Student: The surface this nanobody covers is a patch of helices and neighbouring loops on a bacterial Fido domain-containing protein.

The target sequence is: MNYLYPDQVLYIHDQVVAVSGGSLGLRDRSILESAVFRPQSSFGGLDLYPDLFTKAAVLCHSLILNHPFVDANKRAAYETLRVFLQINGRDISAKDGDKFDMLLAVSEKKMTVDQIAAWLEAHTKPLR

The starting nanobody is: EVQLVESGGGLVQAGGSLRLSCVASGITSLSPLMAWYRQPPGNERDWVATIFLGGAFYADSVKGRFTVSRDNAKNTLYLQMNSLEPEDTATYYCWDIFKQIWGQGTLVTVSS

Tutor: Numbering runs sequentially along each chain, without an antibody scheme. Every structure and every change in binding here is computed, and none is confirmed by measurement.

Student: Would the binder bind better or worse with glutamate in place of Pro32, in CDR1?

Tutor: Better, by prediction. Proline rests against the target's Tyr11, and glutamate keeps that contact while adding a backbone hydrogen bond to it. The binder's Phe52 also reaches the target's Val83. Proline has no amide hydrogen and stiffens the chain, so removing it may help the loop settle. This candidate becomes the current lead.

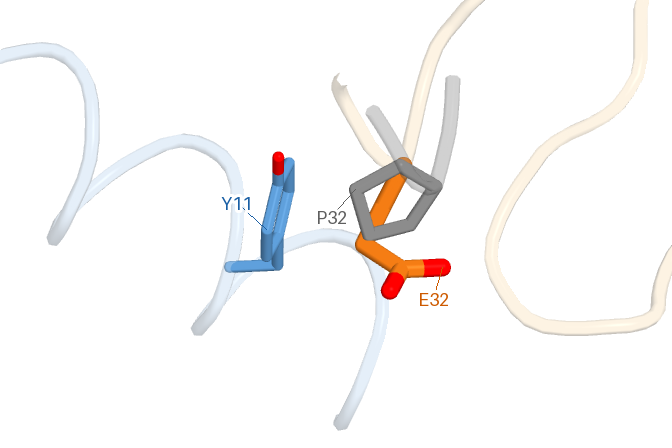
Glutamate in place of Pro32 beside Tyr11, with the old side chain gray, the new one orange and target residues blue. In every panel, a dashed line is a polar contact in that particular model; the text follows the consensus of the predictions, so the two can differ.

Student: What's the verdict on arginine in place of Phe57, in CDR2?

Tutor: Unfavourable, with far weaker predicted binding. Phenylalanine lies against the target's Asn2 and Ile87, whereas the arginine candidate cannot be placed reliably. A flexible, charged side chain is plausibly a poor partner for the greasy Ile87.

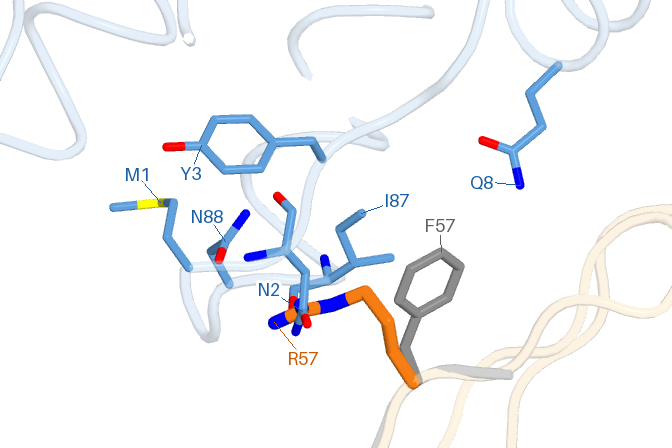
Arginine in place of Phe57, laid onto the earlier design's pose, near the target's Asn2, Tyr3, Gln8 and Ile87.

Student: In which direction does asparagine in place of Phe57 push binding?

Tutor: Sharply downward in the prediction, again without a trustworthy pose. Asparagine is short and polar, and probably cannot replace the ring's broad contact with Asn2 and Ile87.

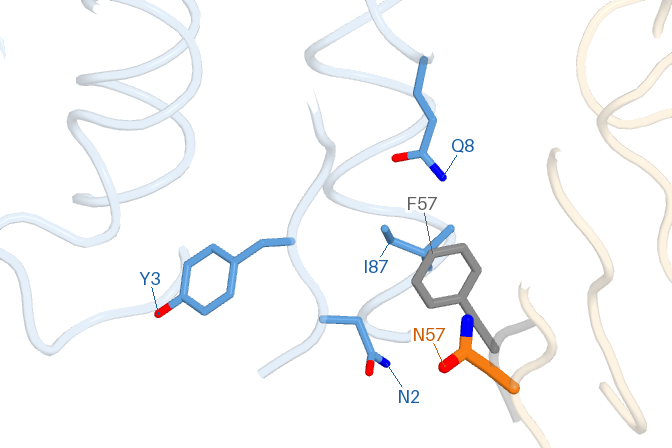
Asparagine in place of Phe57, with the target's Asn2, Tyr3, Gln8 and Ile87.

Student: Does the candidate with isoleucine in place of Phe57 lose affinity?

Tutor: Yes, it is predicted to lose a great deal, and its placement is uncertain. Isoleucine is hydrophobic but branched rather than flat, which suggests that shape matters beside Asn2 and Ile87.

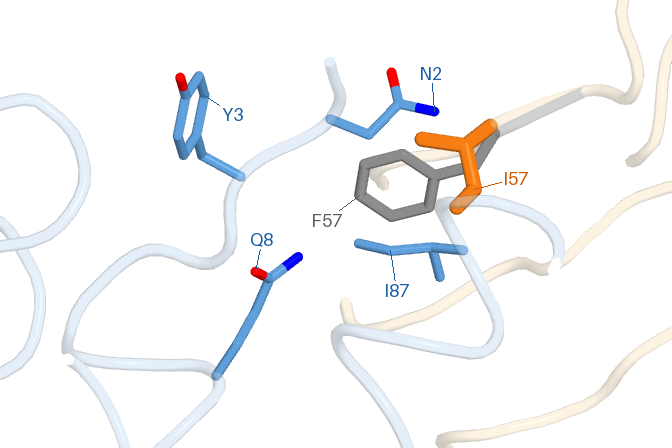
Isoleucine in place of Phe57, laid onto the earlier design's pose, near the target's Asn2, Tyr3, Gln8 and Ile87.

Student: Is binding better or worse with valine in place of Leu53, also in CDR2?

Tutor: Much worse, according to the prediction. Leucine touches the target's Gln8 and Tyr11 and makes a backbone hydrogen bond to Tyr5. No dependable pose emerges for valine, which is shorter and may fail to reach that helix surface.

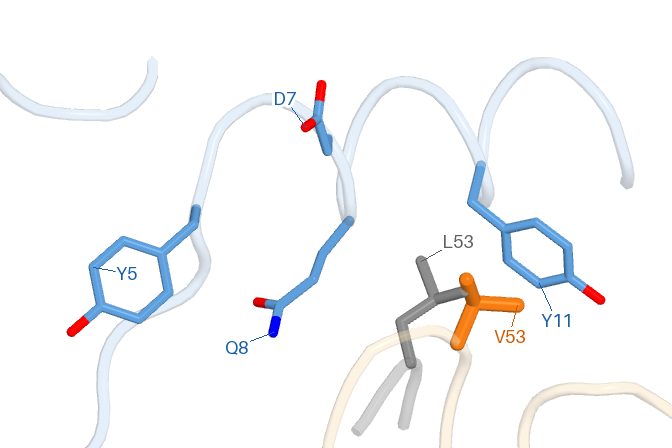
Valine in place of Leu53, with the target's Tyr5, Asp7, Gln8 and Tyr11.

Student: What's the verdict on methionine in place of Phe52, next door?

Tutor: Unfavourable: predicted binding weakens. The ring nestles among the target's Leu4, Gln8, Tyr11, Ile12 and Val83, with a backbone hydrogen bond to Gln8. The methionine pose is unresolved, but a flexible chain probably fills this largely hydrophobic pocket less well.

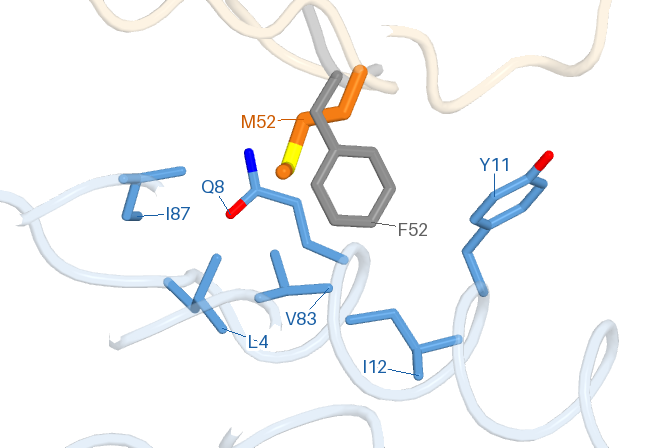
Methionine in place of Phe52, among the target's Leu4, Gln8, Tyr11, Ile12, Val83 and Ile87.

Student: Which way does binding go with methionine in place of Glu32 and tryptophan in place of Thr50, in CDR2?

Tutor: Steeply downward, by prediction, with no reliable pose. In the current lead, Glu32 engages the target's Tyr11 and Thr50 sits against Ile87. Tryptophan may be too bulky there, but neither substitution can be blamed separately.

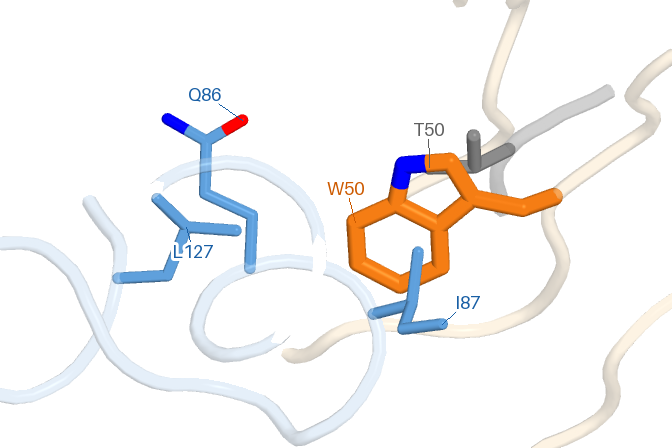
Tryptophan in place of Thr50, with the target's Gln86, Ile87 and Leu127.

Student: Does threonine in place of Gly55, in CDR2, cost affinity?

Tutor: No, it gains predicted affinity. Glycine has no lasting contact, while threonine grazes the target's Tyr5 and Gln8. Elsewhere, the binder's Ile97 gains a backbone hydrogen bond to Arg82, and its Trp47 leaves Leu127. The new touch is light, so the benefit may partly reflect a steadier loop. This becomes the current lead.

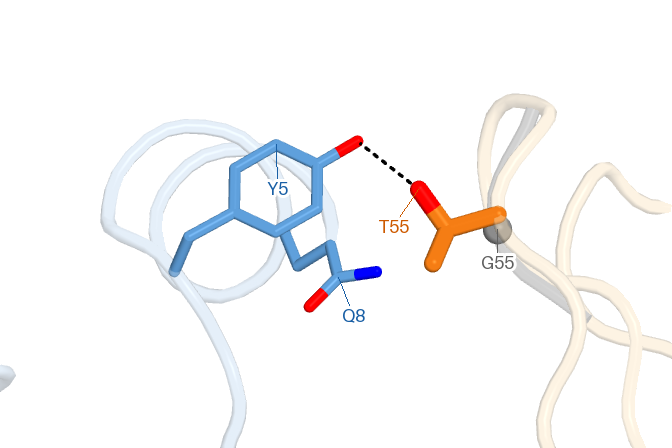
Threonine in place of Gly55, near the target's Tyr5 and Gln8.

Student: Would binding be better or worse with leucine in place of Tyr58, in CDR2?

Tutor: Neither, it is expected to be similar. Tyrosine only brushes the target's Asn2, and leucine makes no persistent contact, so this position seems peripheral. The binder's Tyr37 gains a hydrogen bond to Gln86, while the bond from Ile97 to Arg82 goes. The current lead keeps Tyr58.

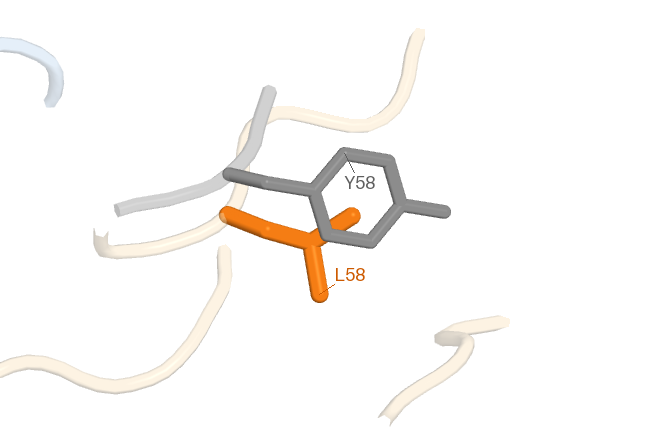
Leucine in place of Tyr58, with no target residue close enough to be drawn.

Student: What's the verdict on glycine in place of Phe57?

Tutor: Unfavourable, with weaker computed binding. Glycine hardly meets Asn2 and Ile87, and the nanobody shifts. Its Leu53 and Thr55 gain hydrogen bonds to the target's Gln8, but Glu32 loses its bond to Tyr11 and Trp47 trades Ile87 for Leu127. That rearrangement may cushion the loss, which is smaller than with the earlier replacements here.

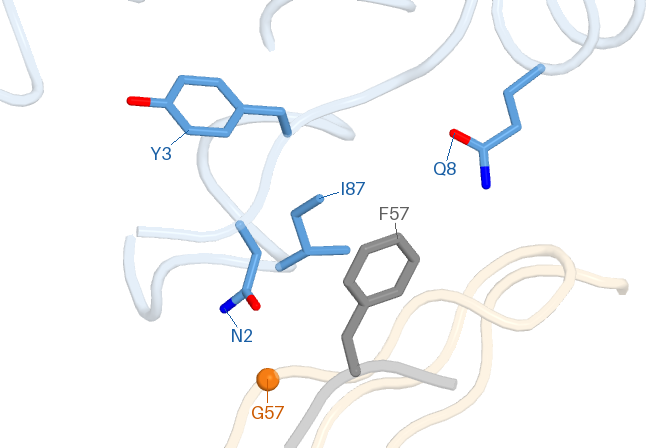
Glycine in place of Phe57, with the target's Asn2, Tyr3, Gln8 and Ile87.

Student: In which direction does threonine in place of Phe52 push binding?

Tutor: Far downward, in the model. Threonine keeps the contact and backbone bond with Gln8 but loses Leu4, Tyr11, Ile12 and Val83. The binder's Leu53 also loses its bond to Tyr5. Together with methionine, this suggests that the pocket needs a large, rigid hydrophobic group.

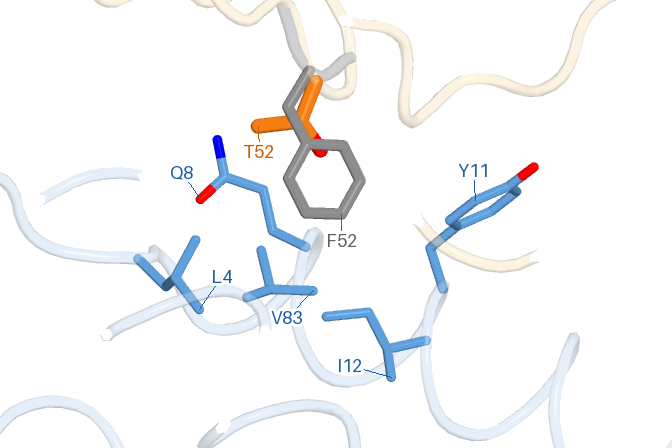
Threonine in place of Phe52, with the target's Leu4, Gln8, Tyr11, Ile12 and Val83.

Student: Does the candidate with histidine in place of Phe57 lose affinity?

Tutor: Yes, the predicted loss is large. Histidine still lies against Asn2 and Ile87 and even adds a hydrogen bond to Asn2, so the contacts don't explain it. Perhaps a smaller, more polar ring pays too much to shed its water.

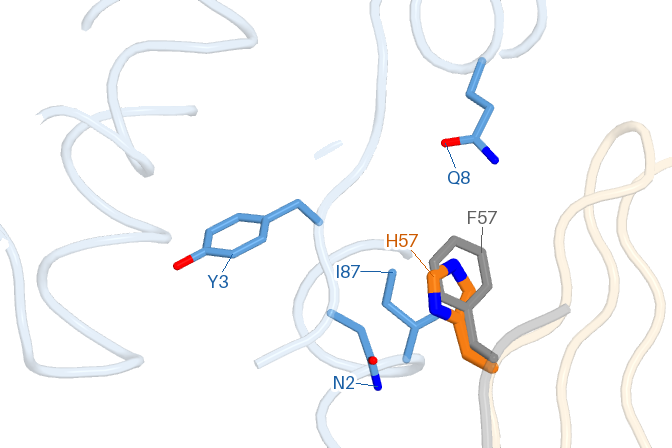
Histidine in place of Phe57, with the target's Asn2, Tyr3, Gln8 and Ile87.

Student: Is binding better or worse with tyrosine in place of Phe98, in CDR3?

Tutor: Worse, the prediction says. Phenylalanine contacts the target's Gln15, Val16 and Glu79, while tyrosine retains only Gln15. The added hydroxyl may not fit there, displacing the ring.

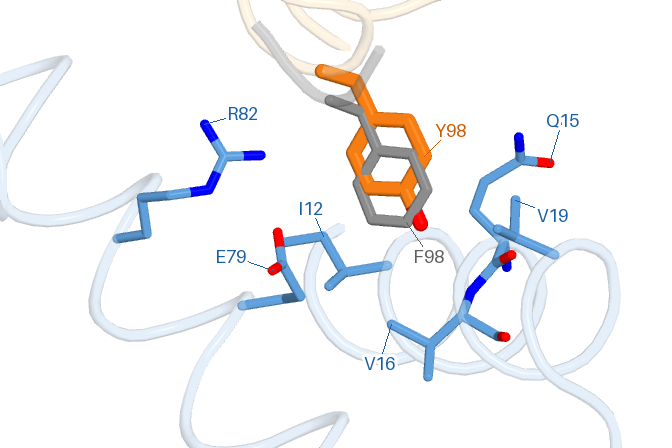
Tyrosine in place of Phe98, near the target's Ile12, Gln15, Val16 and Glu79.

Student: What's the verdict on alanine in place of Leu53?

Tutor: Strongly unfavourable for predicted binding. The contacts with Gln8 and Tyr11 disappear, along with the backbone bond to Tyr5, and the binder's Phe52 loses its own bond to Gln8. As with valine, the shorter side chain suffers, so leucine's reach may help seat the whole loop.

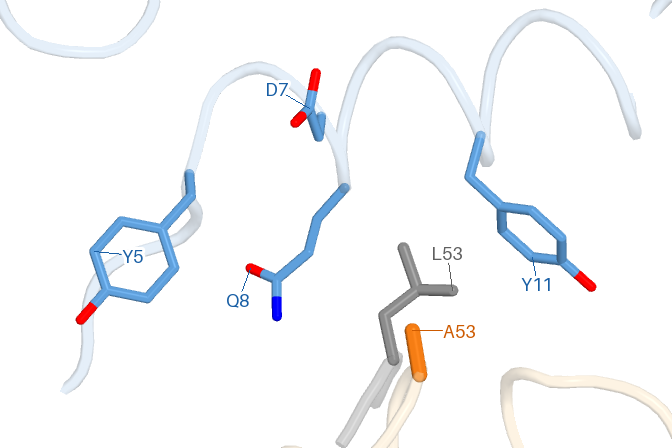
Alanine in place of Leu53, with the target's Tyr5, Asp7, Gln8 and Tyr11.

Student: Which way does binding go with tyrosine in place of Phe57 and leucine in place of Ile97, in CDR3?

Tutor: Upward, by prediction. Tyrosine preserves the ring's contacts with Asn2 and Ile87 and adds hydrogen bonds to the target's Gln8 and the backbone of Tyr3. Leucine gives up the backbone bond to Arg82 and just skims Glu79, Arg82 and Val83, while the binder's Phe98 loses Glu79. A ring with a well-placed hydroxyl is an attractive explanation, but the credit belongs to the pair. Both enter the current lead.

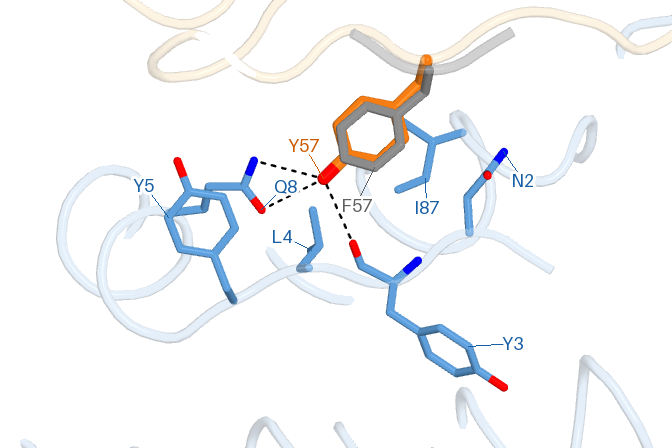
Tyrosine in place of Phe57, with the target's Asn2, Tyr3, Gln8 and Ile87.

Student: Is affinity lost with valine in place of Leu53 and tryptophan in place of Tyr57?

Tutor: Yes, a great deal in the prediction. Valine loses Asp7 and the bond to Tyr5, and scarcely reaches Gln8 and Tyr11. Tryptophan lies against Asn2, Gln8 and Ile87 without tyrosine's hydrogen bonds, and the binder's Trp47 and Thr50 both lose Ile87. Valine alone is already very costly in an earlier candidate, so tryptophan's share is unclear.

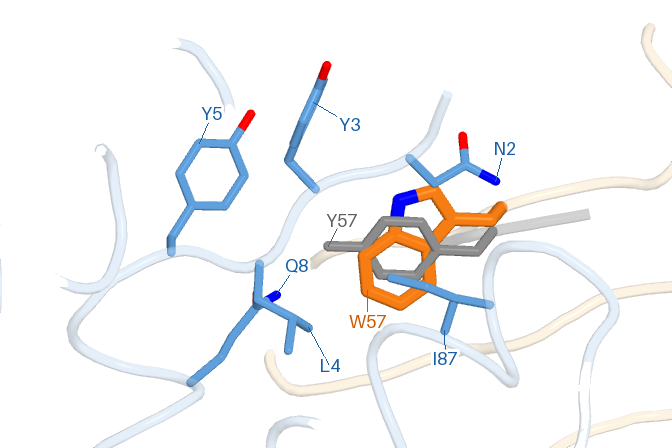
Tryptophan in place of Tyr57, with the target's Asn2, Tyr3, Gln8 and Ile87.

Student: Would the binder bind better or worse with aspartate in place of Gln100, in CDR3?

Tutor: Better, as computed, so it joins the current lead. Neither residue holds a steady contact with the target. In the framework, the binder's Tyr37 gains a hydrogen bond to Asp91 and Trp47 meets Gly89. Longer-range attraction to the target's Arg128 is conceivable, but the contacts leave the cause open.

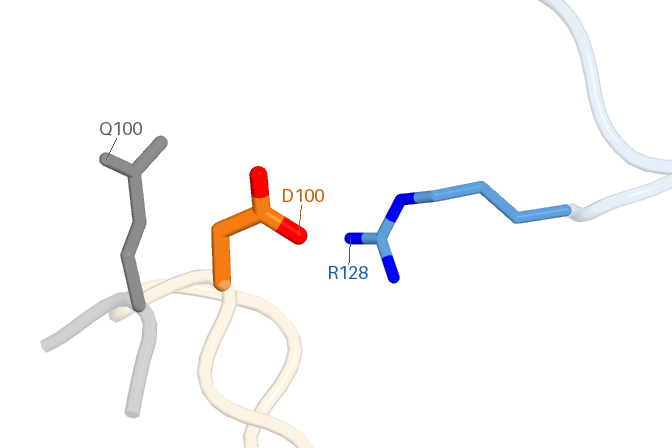
Aspartate in place of Gln100, with the target's Arg128.

Student: Which design comes out best overall?

Tutor: That one, carrying Glu32, Thr55, Tyr57, Leu97 and Asp100. Its predicted binding is far better than the starting design's, and its interface is modelled with confidence.

Its sequence is: EVQLVESGGGLVQAGGSLRLSCVASGITSLSELMAWYRQPPGNERDWVATIFLGTAYYADSVKGRFTVSRDNAKNTLYLQMNSLEPEDTATYYCWDLFKDIWGQGTLVTVSS

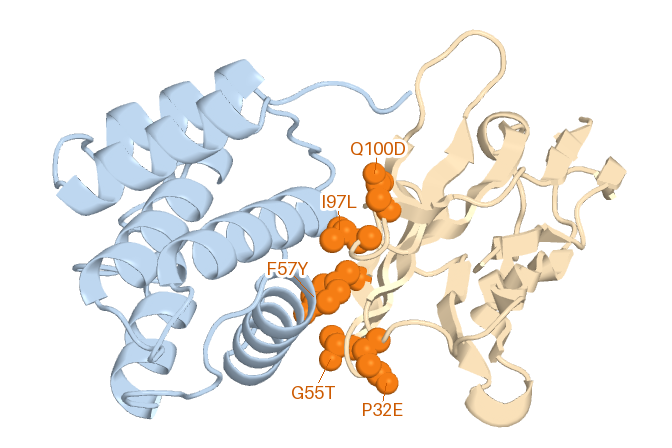
The whole final complex, with the target pale blue, the binder pale orange and the side chains that differ from the start as orange spheres.

Student: So what does this target want from a binder?

Tutor: The predictions favour an interface built around CDR2. They call for phenylalanine at 52, in the pocket lined by the target's Leu4, Tyr11, Ile12 and Val83, and leucine at 53, against Gln8 and Tyr11. Position 57 does best with a six-membered aromatic ring against Asn2 and Ile87, and tyrosine there, paired with Leu97, also bonds to Tyr3 and Gln8.

Around that core, they favour glutamate over proline at 32, threonine over glycine at 55, phenylalanine over tyrosine at 98, and aspartate at 100. The binder's framework Tyr37 and Trp47 cover the target's stretch from Gln86 to Asp91, while position 58 appears tolerant.

They argue against shortening Leu53, removing the ring at 52, or putting arginine, asparagine, isoleucine, histidine or glycine at 57. An added hydrogen bond is not expected to make up for a poor fit at these positions.